# Substitutions in a minibinder against an Anaerotruncus DUF4315 family protein

The target is a DUF4315 family protein from Anaerotruncus.

Target sequence: MSNKELTSKIDRLREMRAEIDQKQKEADRLADTIKAEMLRRNVEEVETDSTKATYKVVKSSRLDTAALKESHGKIYERFLKAIETRRFVVSMV

Starting binder sequence: GEAKKRLVKALIDNLVDSYDAAMAKLDKALDRGKITEEQFDKIEDSINETGLEILAGIMAIANAD

Computed backbone of the complex, before any changes:
Amino acid sequence: MSNKELTSKIDRLREMRAEIDQKQKEADRLADTIKAEMLRRNVEEVETDSTKATYKVVKSSRLDTAALKESHGKIYERFLKAIETRRFVVSMV
Amino acid sequence: GEAKKRLVKALIDNLVDSYDAAMAKLDKALDRGKITEEQFDKIEDSINETGLEILAGIMAIANAD
């Protein structure tokens, strides 16, 4: 492989990574639009011919990190809290 | 004393920063379709387990001397 070929491949890789980053940002914006419409319709699931999107509340547990920072280690038993998050999952059908 | 309080505070601050960053990355990975819900649940459990173990260690330091 010539030095010109190697340099060209490196430059192309940088360009491709920039394109991927731009497409990721576009996808994030589209996902936000879909989430907003699903909330407006009050639906947790939408199917197309080939895919399914779900956007539903799921319960889990996480450390209460705000309380941890405030306490400086005083009362650690209180630091788990129940949380609810709305999960957005798009999958093939 | 004062040195121990500064150490405990620094350890808690580091734990909180690391934990929050890991959970934010995890949330984004699911939202972006990079991982499945099964993978998300397992990784979330692992992050919680690690966080609690580190916190227990910090509390042992806080209570020891």
């Amino acid at each position: 492989m010539s030095n010109k070929e190697l340099t060209s491949k490196i430059d192309r890789l940088r360009e491709m990574r920039a394109e991927i980053d731009q497409k990721q940002k576009e996808a994030d914006r589209l996902a936000d639009t879909i989430k907003a419409e699903m909330l407006r319709r009050n639906v947790e699931e939408v199917e197309t011919d080939s895919t399914k999107a779900t956007y539903k509340v799921v319960k889990s547990s996480r450390l209460d990190t705000a309380a941890l920072k405030e306490s400086h280690g005083k009362i650690y038993e209180r630091f788990l809290k129940a949380i609810e998050t709305r999960r957005f999952v798009v999958s093939m059908v | 004393g004062e040195a121990k309080k500064r150490l405990v505070k620094a350890l808690i601050d580091n734990l909180v920063d690391s934990y929050d960053a890991a959970m934010a990355k995890l949330d984004k990975a699911l939202d972006r379709g990079k991982i499945t819900e099964e993978q998300f649940d397992k990784i979330e459990d692992s992050i919680n387990e690690t966080g609690l173990e580190i916190l227990a260690g910090i509390m042992a330091i806080a209570n020891a001397d």

None of these binders has been made or tested, so every structure and binding effect is computed rather than measured.

## Y19M

Q: Consider Y19M, in the binder's first helix. Does it raise, lower, or preserve predicted binding?

A: It lowers it sharply. Binder Y19 rests against target R62, L63 and T65 and hydrogen bonds to the L63 backbone. Methionine has neither the ring nor the hydroxyl, which suggests that one or both matter. The mutant cannot be placed reliably on the target, so its contacts are unknown. The starting design stays.

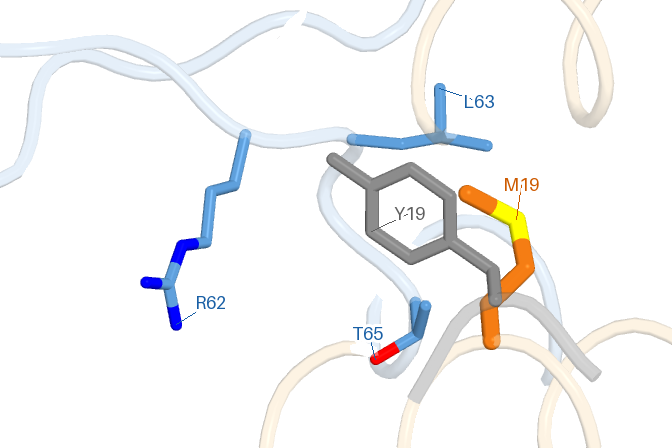
Y19M beside target R62, L63 and T65, with the old side chain gray, the new one orange and target residues blue. The close-ups each come from a single predicted structure, whose polar contacts are dashed; the text goes by what most predictions agree on, which may be fewer bonds.

## V16Y

Q: True or false: V16Y, in the first helix, would boost the binder's affinity.

A: False; predicted affinity goes down. Tyrosine meets target T65, L68 and K69, just as valine does, but binder K9, I12 and Y19 lose touch with target H72, L68 and R62, respectively. The larger ring probably disturbs how the helix sits.

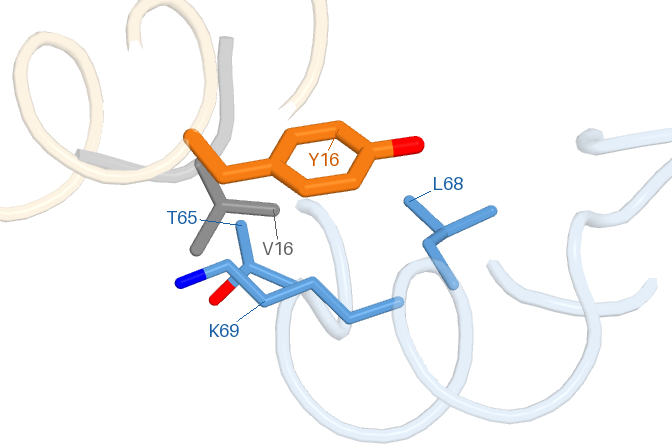
V16Y with target T65, L68 and K69.

## F40E

Q: Assess whether F40E, in the binder's second helix, damages binding.

A: It does; modelled binding suffers. Phenylalanine lies against target R87, whereas glutamate forms salt bridges with target R62 and R87. Farther along, binder L52 loses target L80. The new charge pairs apparently fail to repay the lost packing.

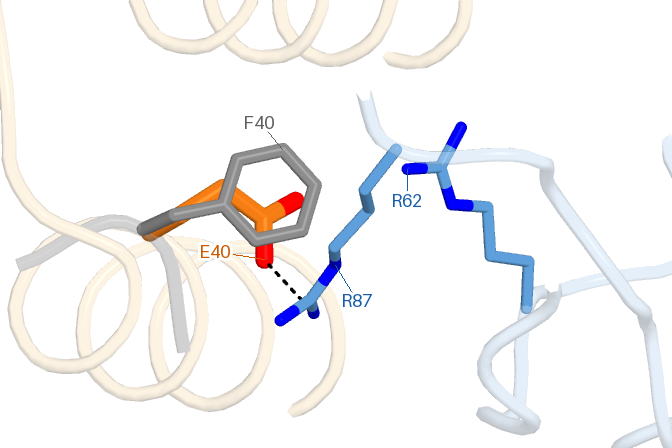
F40E with target R62 and R87.

## E37F

Q: Give me a call on E37F, in the binder's second helix: keep, cut, or indifferent?

A: Indifferent; predicted binding is about flat, and the substitution is not carried forward. Glutamate pairs with target R87 and touches V89, while phenylalanine meets target V58. Binder D41 also loses its salt bridge to target R87, binder I12 and L52 lose some packing, and binder D31 nears the like-charged target D28. These contacts do not explain the level result.

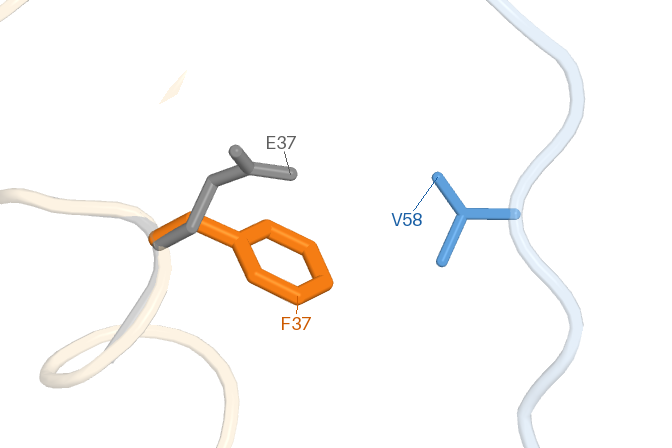
E37F with target V58, the old binder overlaid on the new pose.

## M23F

Q: Consider M23F, in the binder's first helix. Does it raise, lower, or preserve binding?

A: It lowers predicted binding. Both side chains lie against target R62, but in the mutant, binder L52 loses contact with target L63. A rigid ring may fit beside the arginine less comfortably than flexible methionine does.

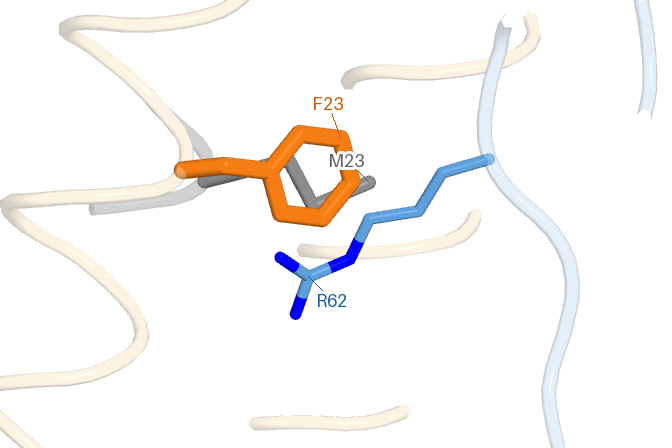
M23F with target R62.

## D17G

Q: True or false: D17G, in the first helix, would boost the binder's affinity.

A: False; computed affinity stays roughly level. Aspartate forms a salt bridge with target K69, and glycine makes no lasting contact. The bridge seems to add little, as is common when water competes for the charges. The starting design remains the best design so far.

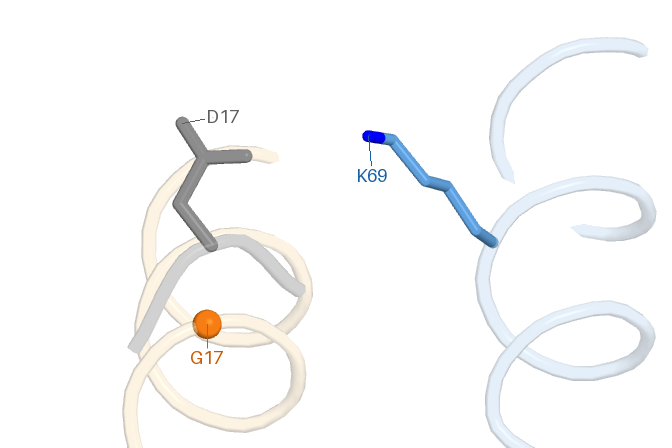
D17G with target K69.

## F40H + L52M

Q: Assess whether F40H + L52M, both in the binder's second helix, damages binding.

A: It doesn't; predicted binding improves. Where phenylalanine rests on target R87, histidine only grazes target R62 and R87. Methionine keeps leucine's contact with target L80 but gives up L63, and binder E37 gains packing against target R87. The contacts offer no clear explanation, and neither substitution can be credited alone. Both are carried forward in the best design so far.

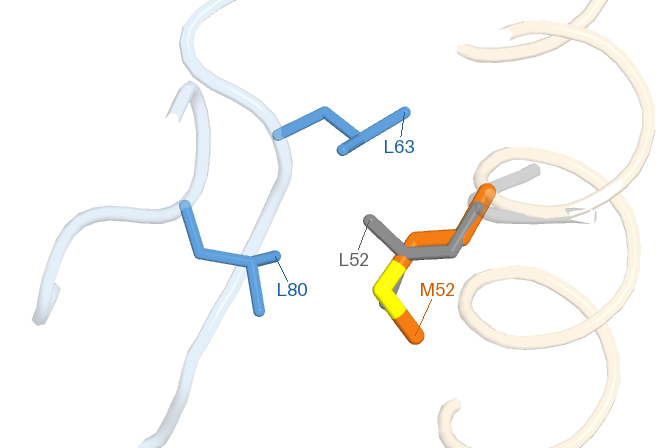
L52M with target L63 and L80.

## M23E

Q: Give me a call on M23E, in the binder's first helix: keep, cut, or indifferent?

A: Cut; modelled binding worsens greatly. Glutamate retains methionine's packing against target R62 and adds a salt bridge to it, so the contacts alone do not explain the drop. Binder D27 and E44 already pair with that arginine, and another partly buried acid may cost more than it returns.

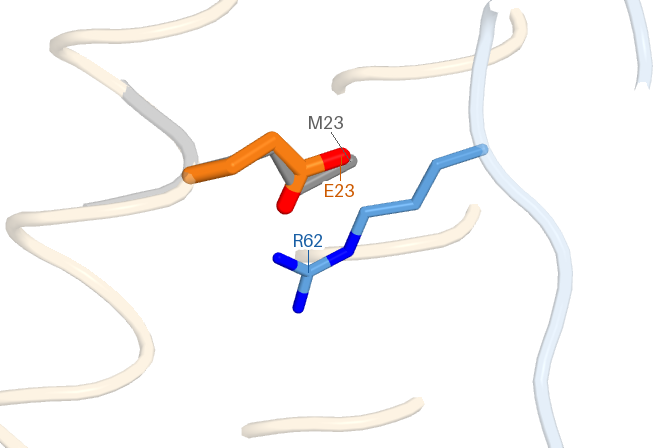
M23E with target R62.

## R32T

Q: Consider R32T, at the end of the binder's first helix. Does it raise, lower, or preserve binding?

A: It lowers computed binding. Arginine lies along target Q24 and forms a salt bridge with target D28. The mutant has a backbone hydrogen bond to Q24 instead, and binder K34 gains contact with that same residue. Neither appears to replace the long, positive side chain.

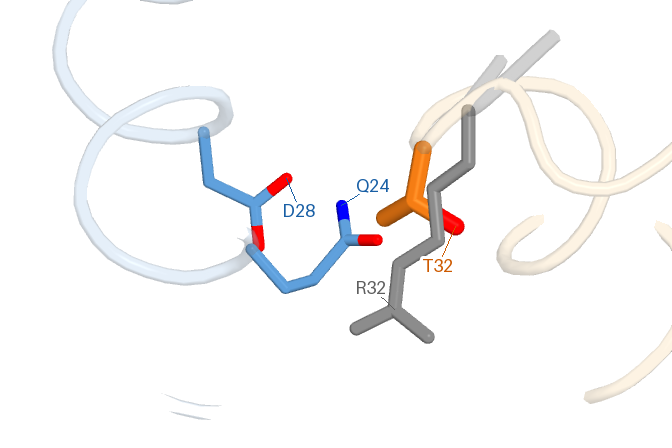
R32T with target Q24 and D28.

## M23Y

Q: True or false: M23Y, in the first helix, would boost the binder's affinity.

A: False; predicted affinity falls steeply. Tyrosine keeps methionine's contact with target R62, reaches target L63 and hydrogen bonds to its backbone. Binder Y19 loses that very bond, along with its packing against target R62 and T65. Binder E44 and N48 gain contacts with target R62 and L80, respectively, but the newcomer seems to displace a more valuable neighbor.

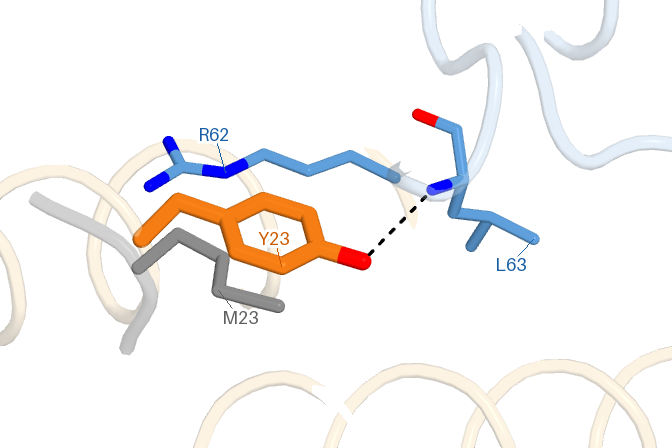
M23Y with target R62 and L63.

## R32D

Q: Assess whether R32D, at the end of the binder's first helix, damages binding.

A: It does; expected binding suffers badly. Arginine's contact with target Q24 and salt bridge with target D28 vanish, leaving aspartate close to a like charge. With neutral threonine worse and aspartate far worse in the predictions, this position appears to favor a positive charge.

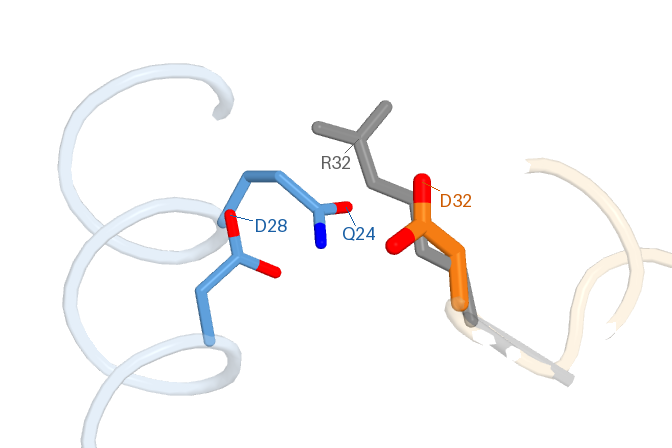
R32D with target Q24 and D28.

## M59I

Q: Give me a call on M59I, late in the binder's second helix: keep, cut, or indifferent?

A: Cut; predicted binding worsens. Methionine touches G73 in a target loop, whereas isoleucine meets nearby I75, and binder K9 loses target H72. A shorter side chain that branches near the backbone may adapt less well to this loop.

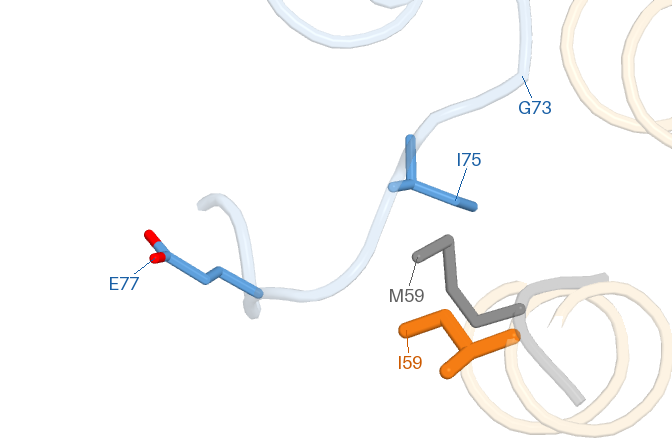
M59I with target G73, I75 and E77.

## V16A

Q: Consider V16A, in the binder's first helix. Does it raise, lower, or preserve binding?

A: It raises predicted binding. Alanine keeps valine's contacts with target T65 and K69, while binder L55 loses target F79, so no new contact explains the gain. Alanine favors helices and may sit more easily against the target helix, which would fit the poorer result with bulky tyrosine. V16A joins F40H + L52M in the best design so far.

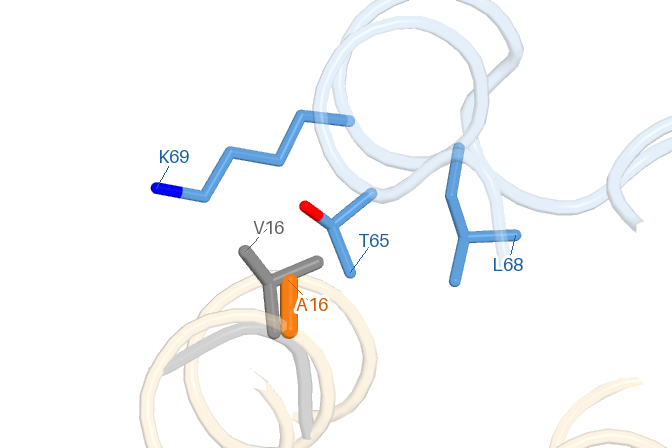
V16A with target T65, L68 and K69.

## K34P + G51L

Q: True or false: K34P + G51L, in the binder's connecting loop and second helix, would boost affinity.

A: False; modelled affinity drops a long way. Lysine hydrogen bonds to target Q24, while proline finds no stable partner. Leucine presses against target L63, which glycine only brushes. Proline might strain the loop or leucine might crowd the interface, but this mutant cannot separate their effects.

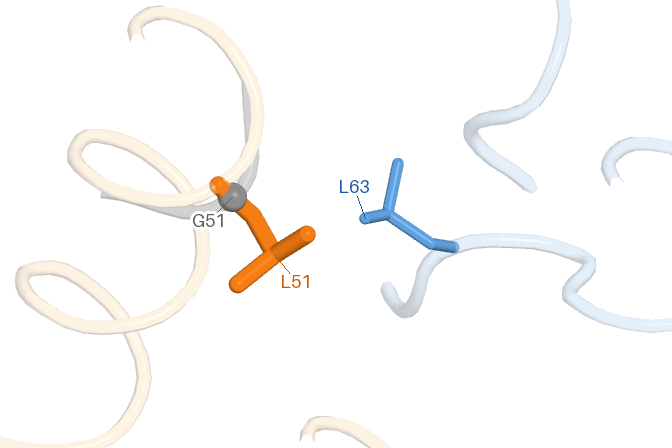
G51L with target L63.

## E44Y

Q: Assess whether E44Y, in the binder's second helix, damages binding.

A: It does; predicted binding suffers severely. Glutamate hydrogen bonds to target S60 and forms a salt bridge with target R62. Tyrosine touches and hydrogen bonds to both, and also bonds to the target S61 backbone, but it has no charge. Binder M23 loses target R62, and binder H40 loses a hydrogen bond to target R87. The missing charge and disturbed neighbors probably outweigh the additions.

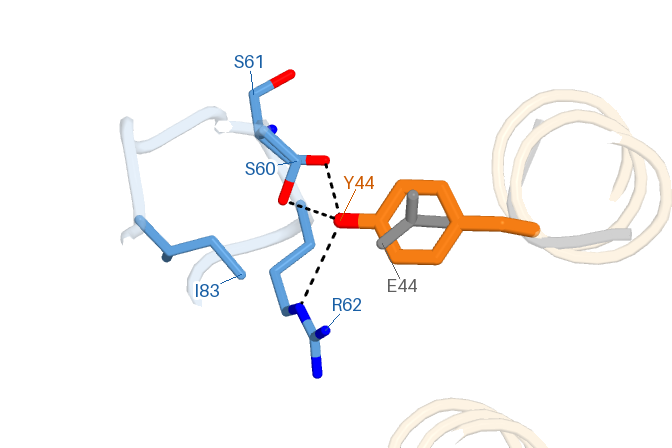
E44Y with target S60, S61, R62 and I83.

## M59R

Q: Give me a call on M59R, late in the binder's second helix: keep, cut, or indifferent?

A: Keep; computed binding improves. Methionine, which at this stage rests on target Y76, gives way to an arginine lying against target I75. Binder I12 and I58 also gain contact with I75, and binder L55 reaches target L63. No new salt bridge appears, so the benefit may come from a long side chain that allows closer packing around the target loop. M59R is added to the best design so far.

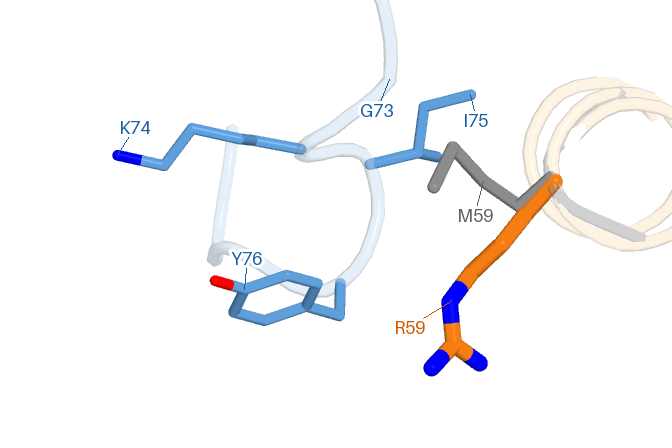
M59R with target G73, K74, I75 and Y76.

## Y19W

Q: Consider Y19W, in the binder's first helix. Does it raise, lower, or preserve binding?

A: It greatly lowers predicted binding. Tryptophan still meets target L63 and T65, but lacks tyrosine's contact with target R62 and its hydrogen bond to the L63 backbone. Binder L55 also loses target L63. Together with Y19M, this suggests that the site needs tyrosine's particular shape and hydroxyl.

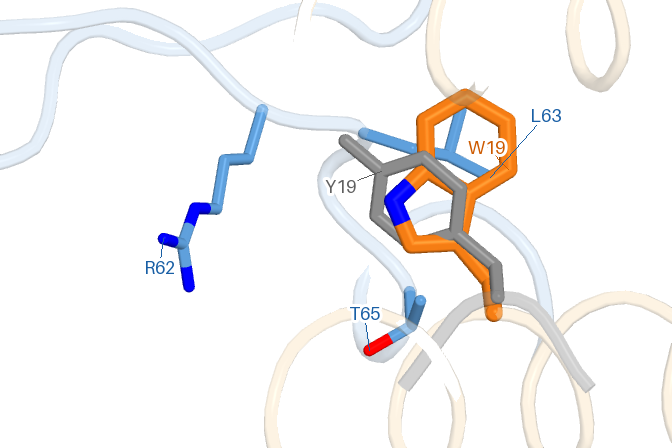
Y19W with target R62, L63 and T65.

## R59I

Q: True or false: R59I, late in the second helix, would boost the binder's affinity.

A: False; expected affinity goes down sharply. Arginine's packing against target I75 is replaced by a glancing contact with target Y76. Binder I12 shifts from target I75 to G73, binder K34 loses its hydrogen bond to target Q24, and binder L55 loses target L63. As with M59I, a short, branched side chain seems ill suited here.

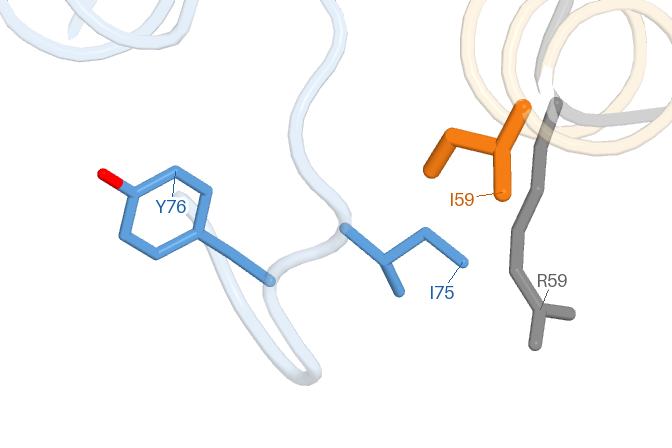
R59I with target I75 and Y76.

## The final design

The best design overall carries V16A + F40H + L52M + M59R. It is predicted to bind far better than the starting design, and its interface is modelled with confidence.

Final binder sequence: GEAKKRLVKALIDNLADSYDAAMAKLDKALDRGKITEEQHDKIEDSINETGMEILAGIRAIANAD

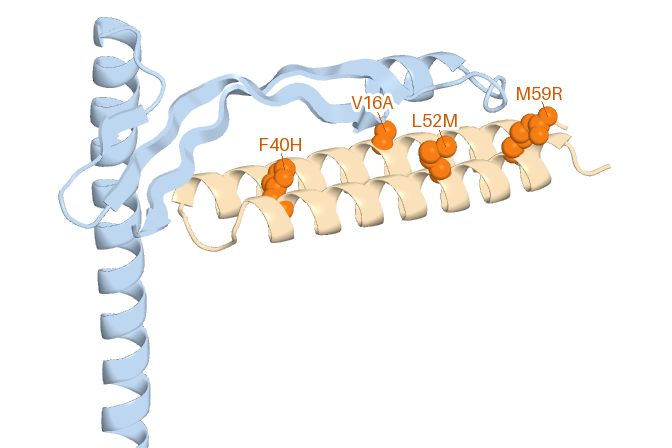
The whole final complex, with the target pale blue, the binder pale orange and side chains that differ from the start as orange spheres.

## What this target wants from a binder

Along the target strand from S60 to L63, the predictions favor binder Y19 for its ring and its bond to the target backbone, flexible and uncharged M23 against target R62, and acidic E44 paired with that arginine. Every replacement tried at these positions lowers predicted binding.

Toward the target helix bearing T65 and K69, they favor a small alanine at binder position 16. Beside target I75, they favor a long arginine at binder position 59, with binder I12, L55 and I58 supplying hydrophobic packing. Binder position 32 does best with a positive side chain facing target D28. Binder H40 and M52, near target R87 and L80, are supported only as a pair, while binder D17 and E37 each tolerate the substitution tried.

The predictions disfavor bulk at binder position 16, rings or an acid at 23, an acid at 32 or 40, tyrosine at 44, isoleucine at 59, and the combination K34P + G51L. An added salt bridge or hydrogen bond does not ensure better predicted binding, so each substitution is best judged together with what its neighbors gain or lose.